Mutating an antibody Fv against a SnoaL-like domain-containing protein

The starting design is a 238-residue antibody Fv that sits against a SnoaL-like domain-containing protein from Gammaproteobacteria, mostly through its heavy-chain loops. All structures and binding effects here are computed predictions, not measurements.

Target: MDDLPTLIRRLTDLEAIRDLVRRYAHYVWQGQALNAVDLFAVDGLMDMGPDGVIKGRQNLRAIYAEKVGGDLLLHPFVHNHVIDYGPDDCGDVVEAAGTCYLDLRCVRDGQSLMGSGYYQDVYVREQGVWKFRSRKLNMCYLAKPVDGWL

Starting design: VH: EVQLVESGAEVKKPGASVKVSCKASGYTSTIPTIHWVRQAPGQRLEWMGWILSLWLWTKYSQKFQDRVTITRDTSASTAYMELSSLRSEDTAIYYCARLRYRAIEKSGNYKLYYEAYWGQGTLVTVSS VL: QSALTQPASVSGSPGQSITISCTGTSSDDFGYTDVSWFQQHPGKAPKLMLYDDSNRASGVSSRFSGSKSGNTASLTISGLQAEDEADYYCSSEPGPLELVFGGGTKLTVL

H: and L: mark the binder's heavy and light chains, each numbered sequentially; residues without a prefix are the target's.

CDR-H2 places H:W55 against L74, L104 and L142, and H:W57 against I63, K67 and L72. H:T33, H:S53 and H:L54 hydrogen-bond to D51. In CDR-H3, H:Y101 pairs backbones with V53, while H:Y110 rests on L45 and S134. Salt bridges join H:K59 to E66 and L:D34 to K55. This design is the first running best, and each step mutates whichever design holds that place.

1. H:R98P/L:G95D is expected to give a weaker binder and is dropped. H:R98, in CDR-H3, hydrogen-bonds to the P50 backbone, while L:G95, in CDR-L3, only grazes N59. The mutant cannot be placed reliably on the target, so its contacts are unknown. Proline removes the arginine's donor groups and restricts the backbone, and aspartate adds bulk and charge; either could be responsible.

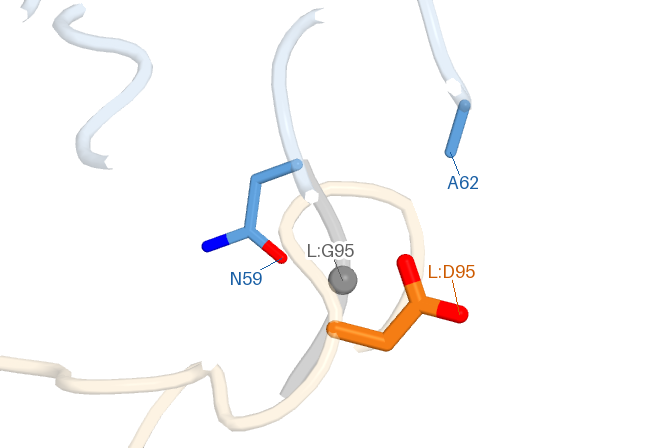
L:G95D near target N59 and A62, with the old side chain gray, the new one orange and target residues blue. Each close-up shows one of several predicted models, with close polar atoms joined by dashes; the text follows the consensus of the predictions, so the two can differ.

2. With H:L54W/H:K59T, a weaker binder is expected, so the starting design stays. Both positions are in CDR-H2: H:L54 lies against M139 and bonds to D51 and R108 through its backbone, and H:K59 pairs with E66. No dependable complex emerges for the mutant. Tryptophan may crowd the site, and threonine cannot make the salt bridge, but this step does not separate those effects.

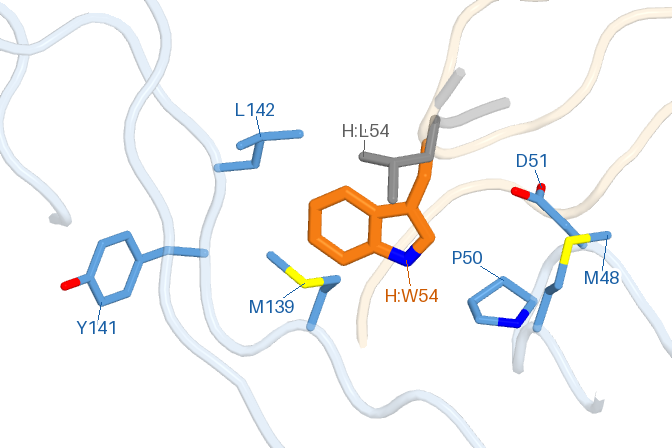
H:L54W among target M48, P50, D51, M139, Y141 and L142.

3. L:D34P is expected to be a weaker binder and is not kept. The CDR-L1 aspartate forms a salt bridge with K55, on a target strand. How the proline version would sit is uncertain. Losing the charge pair is a plausible cost, though proline could also distort the loop.

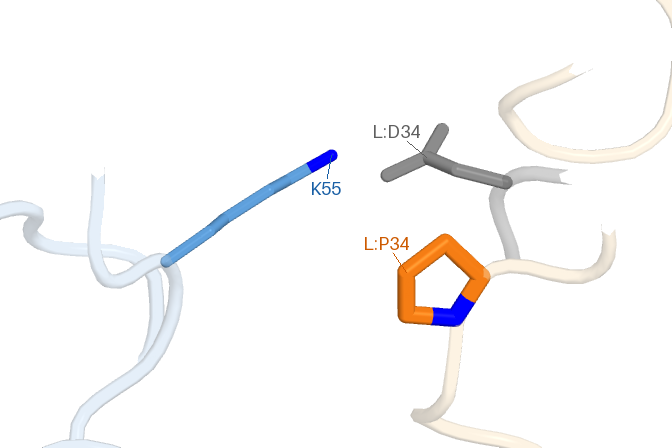
L:D34P beside target K55.

4. H:T33L is expected to be a much stronger binder and becomes the running best. In CDR-H1, threonine hydrogen-bonds to D51; leucine instead bonds to it through the backbone and lays its side chain against it. Nearby, H:S53 adds a hydrogen bond to D51, H:R100 bonds to the P50 backbone and H:L52 reaches M48, although L:L97 leaves I63. The likely benefit is a closer fit of several loops around this stretch. A nonpolar residue can suit an aspartate's surroundings when the backbone and neighbors supply the hydrogen bonds.

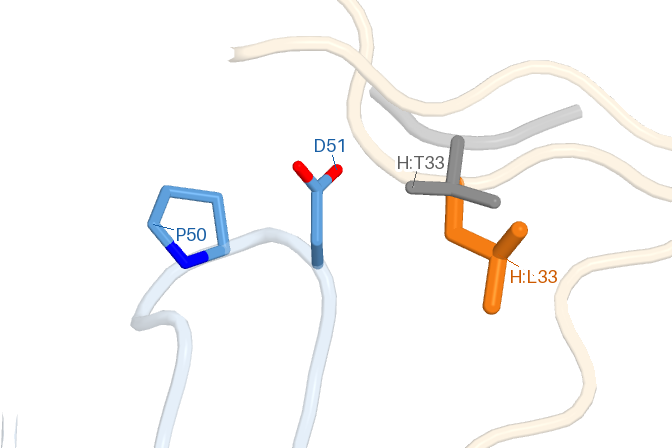
H:T33L next to target P50 and D51.

5. A much weaker binder is expected from H:W55S, which is discarded. In the running best, this CDR-H2 tryptophan nestles among L72, L74, L104 and L142. The serine version has no trustworthy bound arrangement. A small polar side chain probably leaves this leucine cluster uncovered, giving up substantial hydrophobic burial.

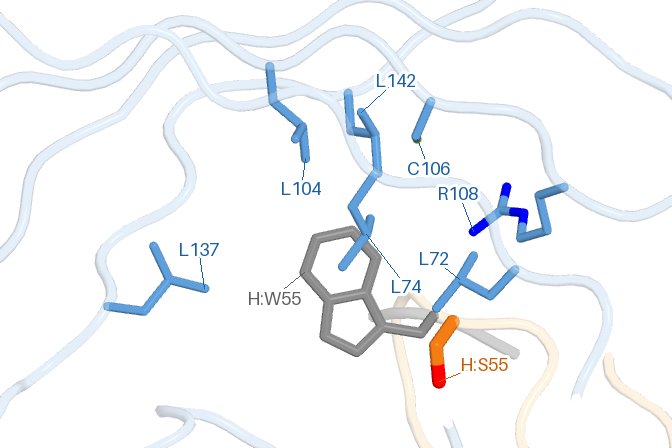
H:W55S with target L72, L74, L104, C106, R108, L137 and L142.

6. H:W55F is expected to make a stronger binder, and it is carried forward. Phenylalanine keeps the tryptophan's leucine contacts, adds C106 and makes a backbone hydrogen bond to R108. Meanwhile H:L54 gains L137 but loses its own backbone bond to R108, and H:W57 loses I63. The smaller ring seems sufficient to cover the cluster and may let the loop settle better in this particular sequence.

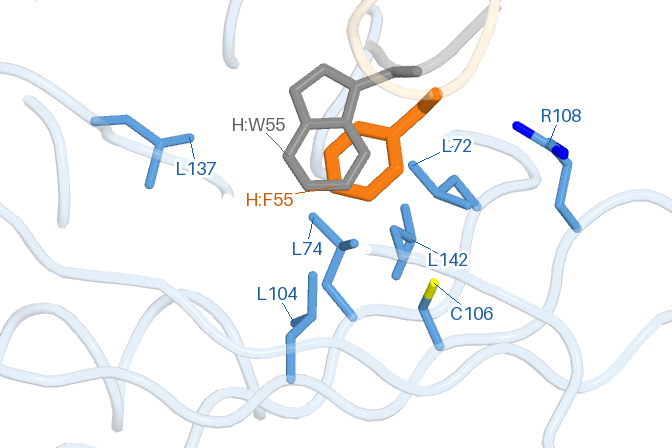
H:W55F amid target L72, L74, L104, C106, R108, L137 and L142.

7. For H:Y101D the expectation is a weaker binder, so tyrosine remains. Both residues pair backbones with V53, but aspartate replaces the ring's packing against K55 with a salt bridge. Neighboring CDR-H3 contacts shift: H:R100 moves its hydrogen bond from P50 to V53 and leaves G52, while H:R102 picks up G49 and P50. H:K59 also loses packing against E66. The new charge pair may not repay the lost packing and the cost of stripping water from a carboxylate.

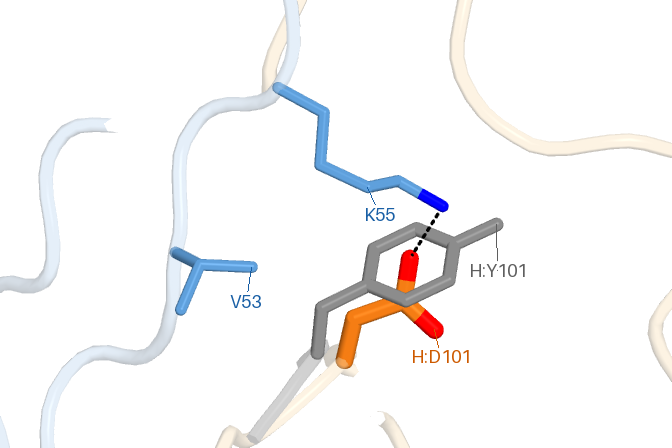
H:Y101D alongside target V53 and K55.

8. H:L52M/L:Y32H is expected to be a stronger binder, and both mutations join the running best. Methionine in CDR-H2 touches M48 and D51, just as leucine does. In CDR-L1, tyrosine leans on Q58, whereas histidine has no lasting contact. H:W57 gains M48, H:L54 shifts from L137 to M139, and L:P96 loses I54. Flexible methionine might help CDR-H2 fit around M48, but neither mutation is tested alone, so the credit belongs to the pair.

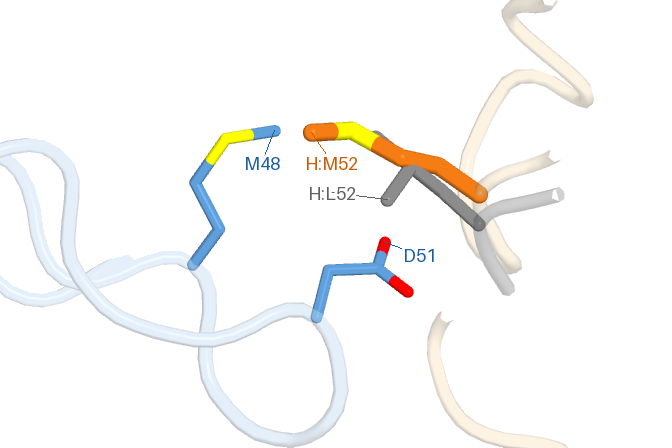
H:L52M near target M48 and D51.

9. H:P32G yields what is expected to be a stronger binder, the new running best. The CDR-H1 proline rests on P50, while glycine only skims P50 and D51. However, adjacent H:L33 now makes a backbone-to-backbone hydrogen bond with P50, and H:R100 packs against P50; H:K59 loses packing on E66. Glycine's small size and backbone freedom probably let its neighbor reach a better bonding position.

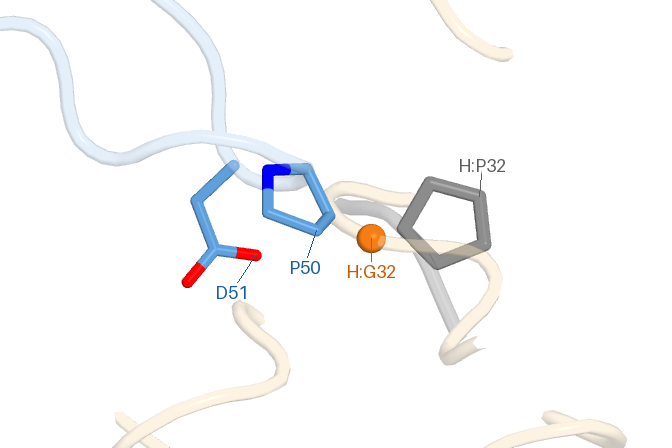
H:P32G beside target P50 and D51.

10. H:L54V/H:R100F is expected to bind about equally well and is not adopted. Valine retains the M139 contact and the backbone bond to D51, but not the one to R108. Phenylalanine keeps G52 while giving up arginine's packing and hydrogen bond at P50. Elsewhere, H:R98 bonds to the P50 backbone and H:F55 reaches L137. These gains may compensate, or the mutations may offset each other.

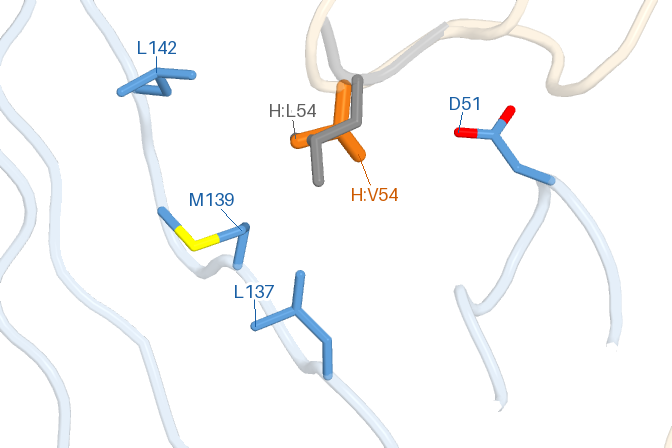
H:L54V with target D51, L137, M139 and L142.

11. Little change in binding is expected from H:S107D, so the running best stands. Neither serine nor aspartate holds a contact with the target from this CDR-H3 position, which probably explains why the charge is tolerated. H:Y110 loses its packing against S134 without evident cost.

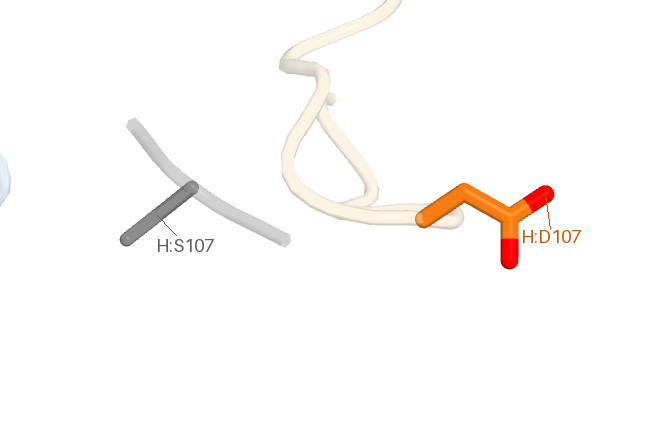
H:S107D, with the old binder laid onto the new pose and no target residue close enough to draw.

12. The reversion H:F55W is expected to be a comparable binder, and phenylalanine stays. Both rings contact L74, L104 and L142, and tryptophan also reaches L72. Phenylalanine's advantage in step 6 therefore does not reappear. The mutations adopted since might matter, but the contacts do not explain the difference. In this background, either aromatic ring appears to serve.

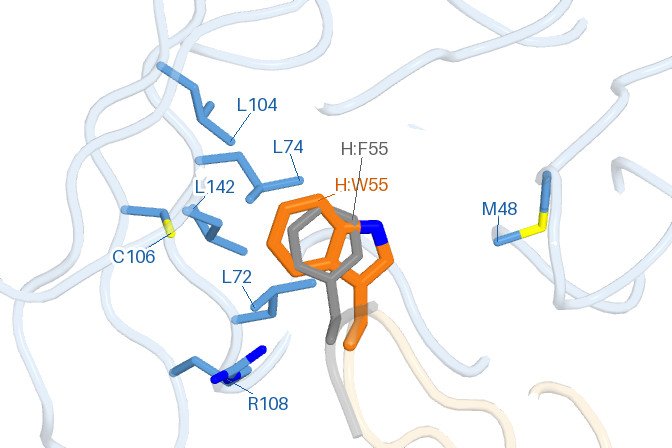
H:F55W among target M48, L72, L74, L104, C106, R108 and L142.

13. H:L56G/H:Y110L leaves expected binding about level and is not carried forward. Glycine gives up the CDR-H2 leucine's contact with R108. In CDR-H3, tyrosine covers L45, V122 and S134, whereas leucine merely brushes L45 and S134. H:M52 loses M48, and H:S53 loses a hydrogen bond to D51. H:R72 gains a salt bridge with D109 but also approaches the like-charged R108. The lost contacts may be secondary, or the new bridge may make up for them.

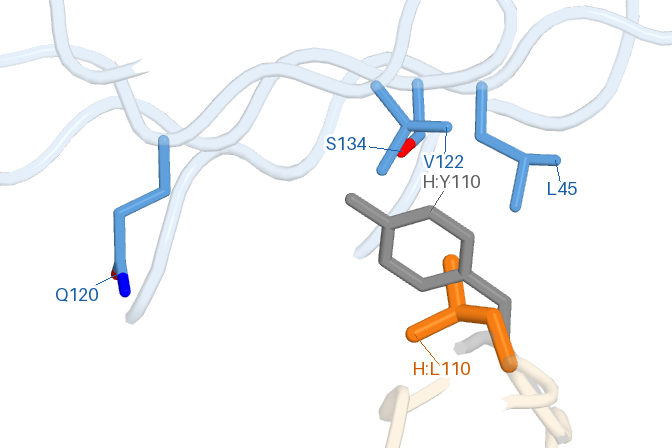
H:Y110L near target L45, Q120, V122 and S134.

14. H:G32L is expected to be a weaker binder, so glycine is retained. Leucine makes no more than glycine's glancing contact with P50 and D51. The backbone bond between H:L33 and P50 disappears, as do an H:S53 bond to D51 and the H:F55 contact with L142. New bonds from H:R98 to the P50 backbone and H:R100 to the G49 backbone apparently fall short. Together with step 9, this suggests that glycine allows a loop shape that neither proline nor leucine favors.

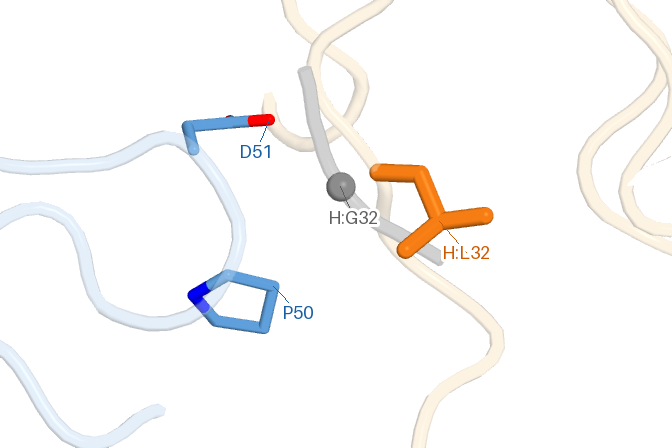
H:G32L next to target P50 and D51.

15. With H:R100K, the design is expected to be a similar binder, and the running best is unchanged. Lysine lies against P50 and G52 as arginine does, but lacks its hydrogen bond to the P50 backbone. That bond seems dispensable, consistent with the phenylalanine in step 10.

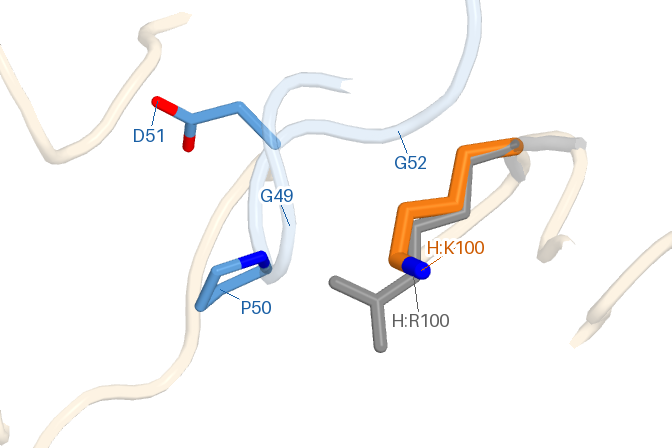
H:R100K alongside target G49, P50, D51 and G52.

The overall best is the design from step 9, carrying H:P32G/H:T33L/H:L52M/H:W55F/L:Y32H. It is expected to be a much stronger binder than the starting design, and its interface is predicted with confidence.

Final design: VH: EVQLVESGAEVKKPGASVKVSCKASGYTSTIGLIHWVRQAPGQRLEWMGWIMSLFLWTKYSQKFQDRVTITRDTSASTAYMELSSLRSEDTAIYYCARLRYRAIEKSGNYKLYYEAYWGQGTLVTVSS VL: QSALTQPASVSGSPGQSITISCTGTSSDDFGHTDVSWFQQHPGKAPKLMLYDDSNRASGVSSRFSGSKSGNTASLTISGLQAEDEADYYCSSEPGPLELVFGGGTKLTVL

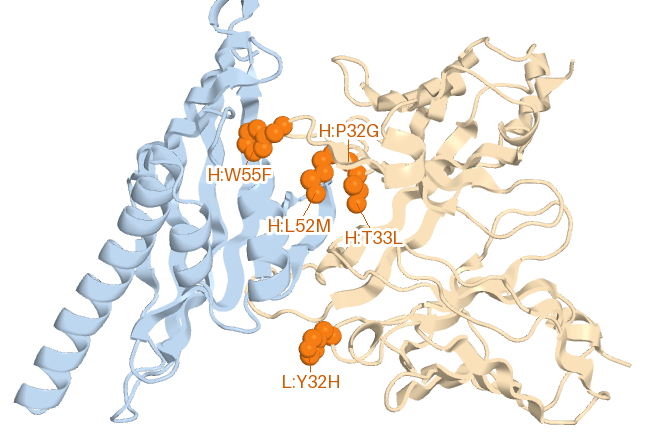
The whole final complex, with the target pale blue, the binder pale orange and side chains that differ from the start as orange spheres.

Against this target, the predictions favor a close fit around P50 and D51, built largely on backbone hydrogen bonds. Glycine at H:32 and leucine at H:33 suit this region, with H:S53 and H:L54 also bonding to D51. H:M52 packs alongside, though its benefit is seen only together with L:H32. The predictions also favor an aromatic ring at H:55, phenylalanine or tryptophan, over L74, L104 and L142. At K55, they prefer tyrosine packing from H:101 and an intact salt bridge from L:D34. H:W57 covers the hydrophobic surface around M48, I63 and V68, and H:K59 pairs with E66, but neither is tested on its own.

The changes to avoid, by these predictions, are a small polar residue at H:55, proline or leucine at H:32, aspartate at H:101 and proline at L:34, along with the combinations H:R98P/L:G95D and H:L54W/H:K59T. There appears to be more freedom at H:100 and H:107 and, judging from a joint change, at H:56 and H:110.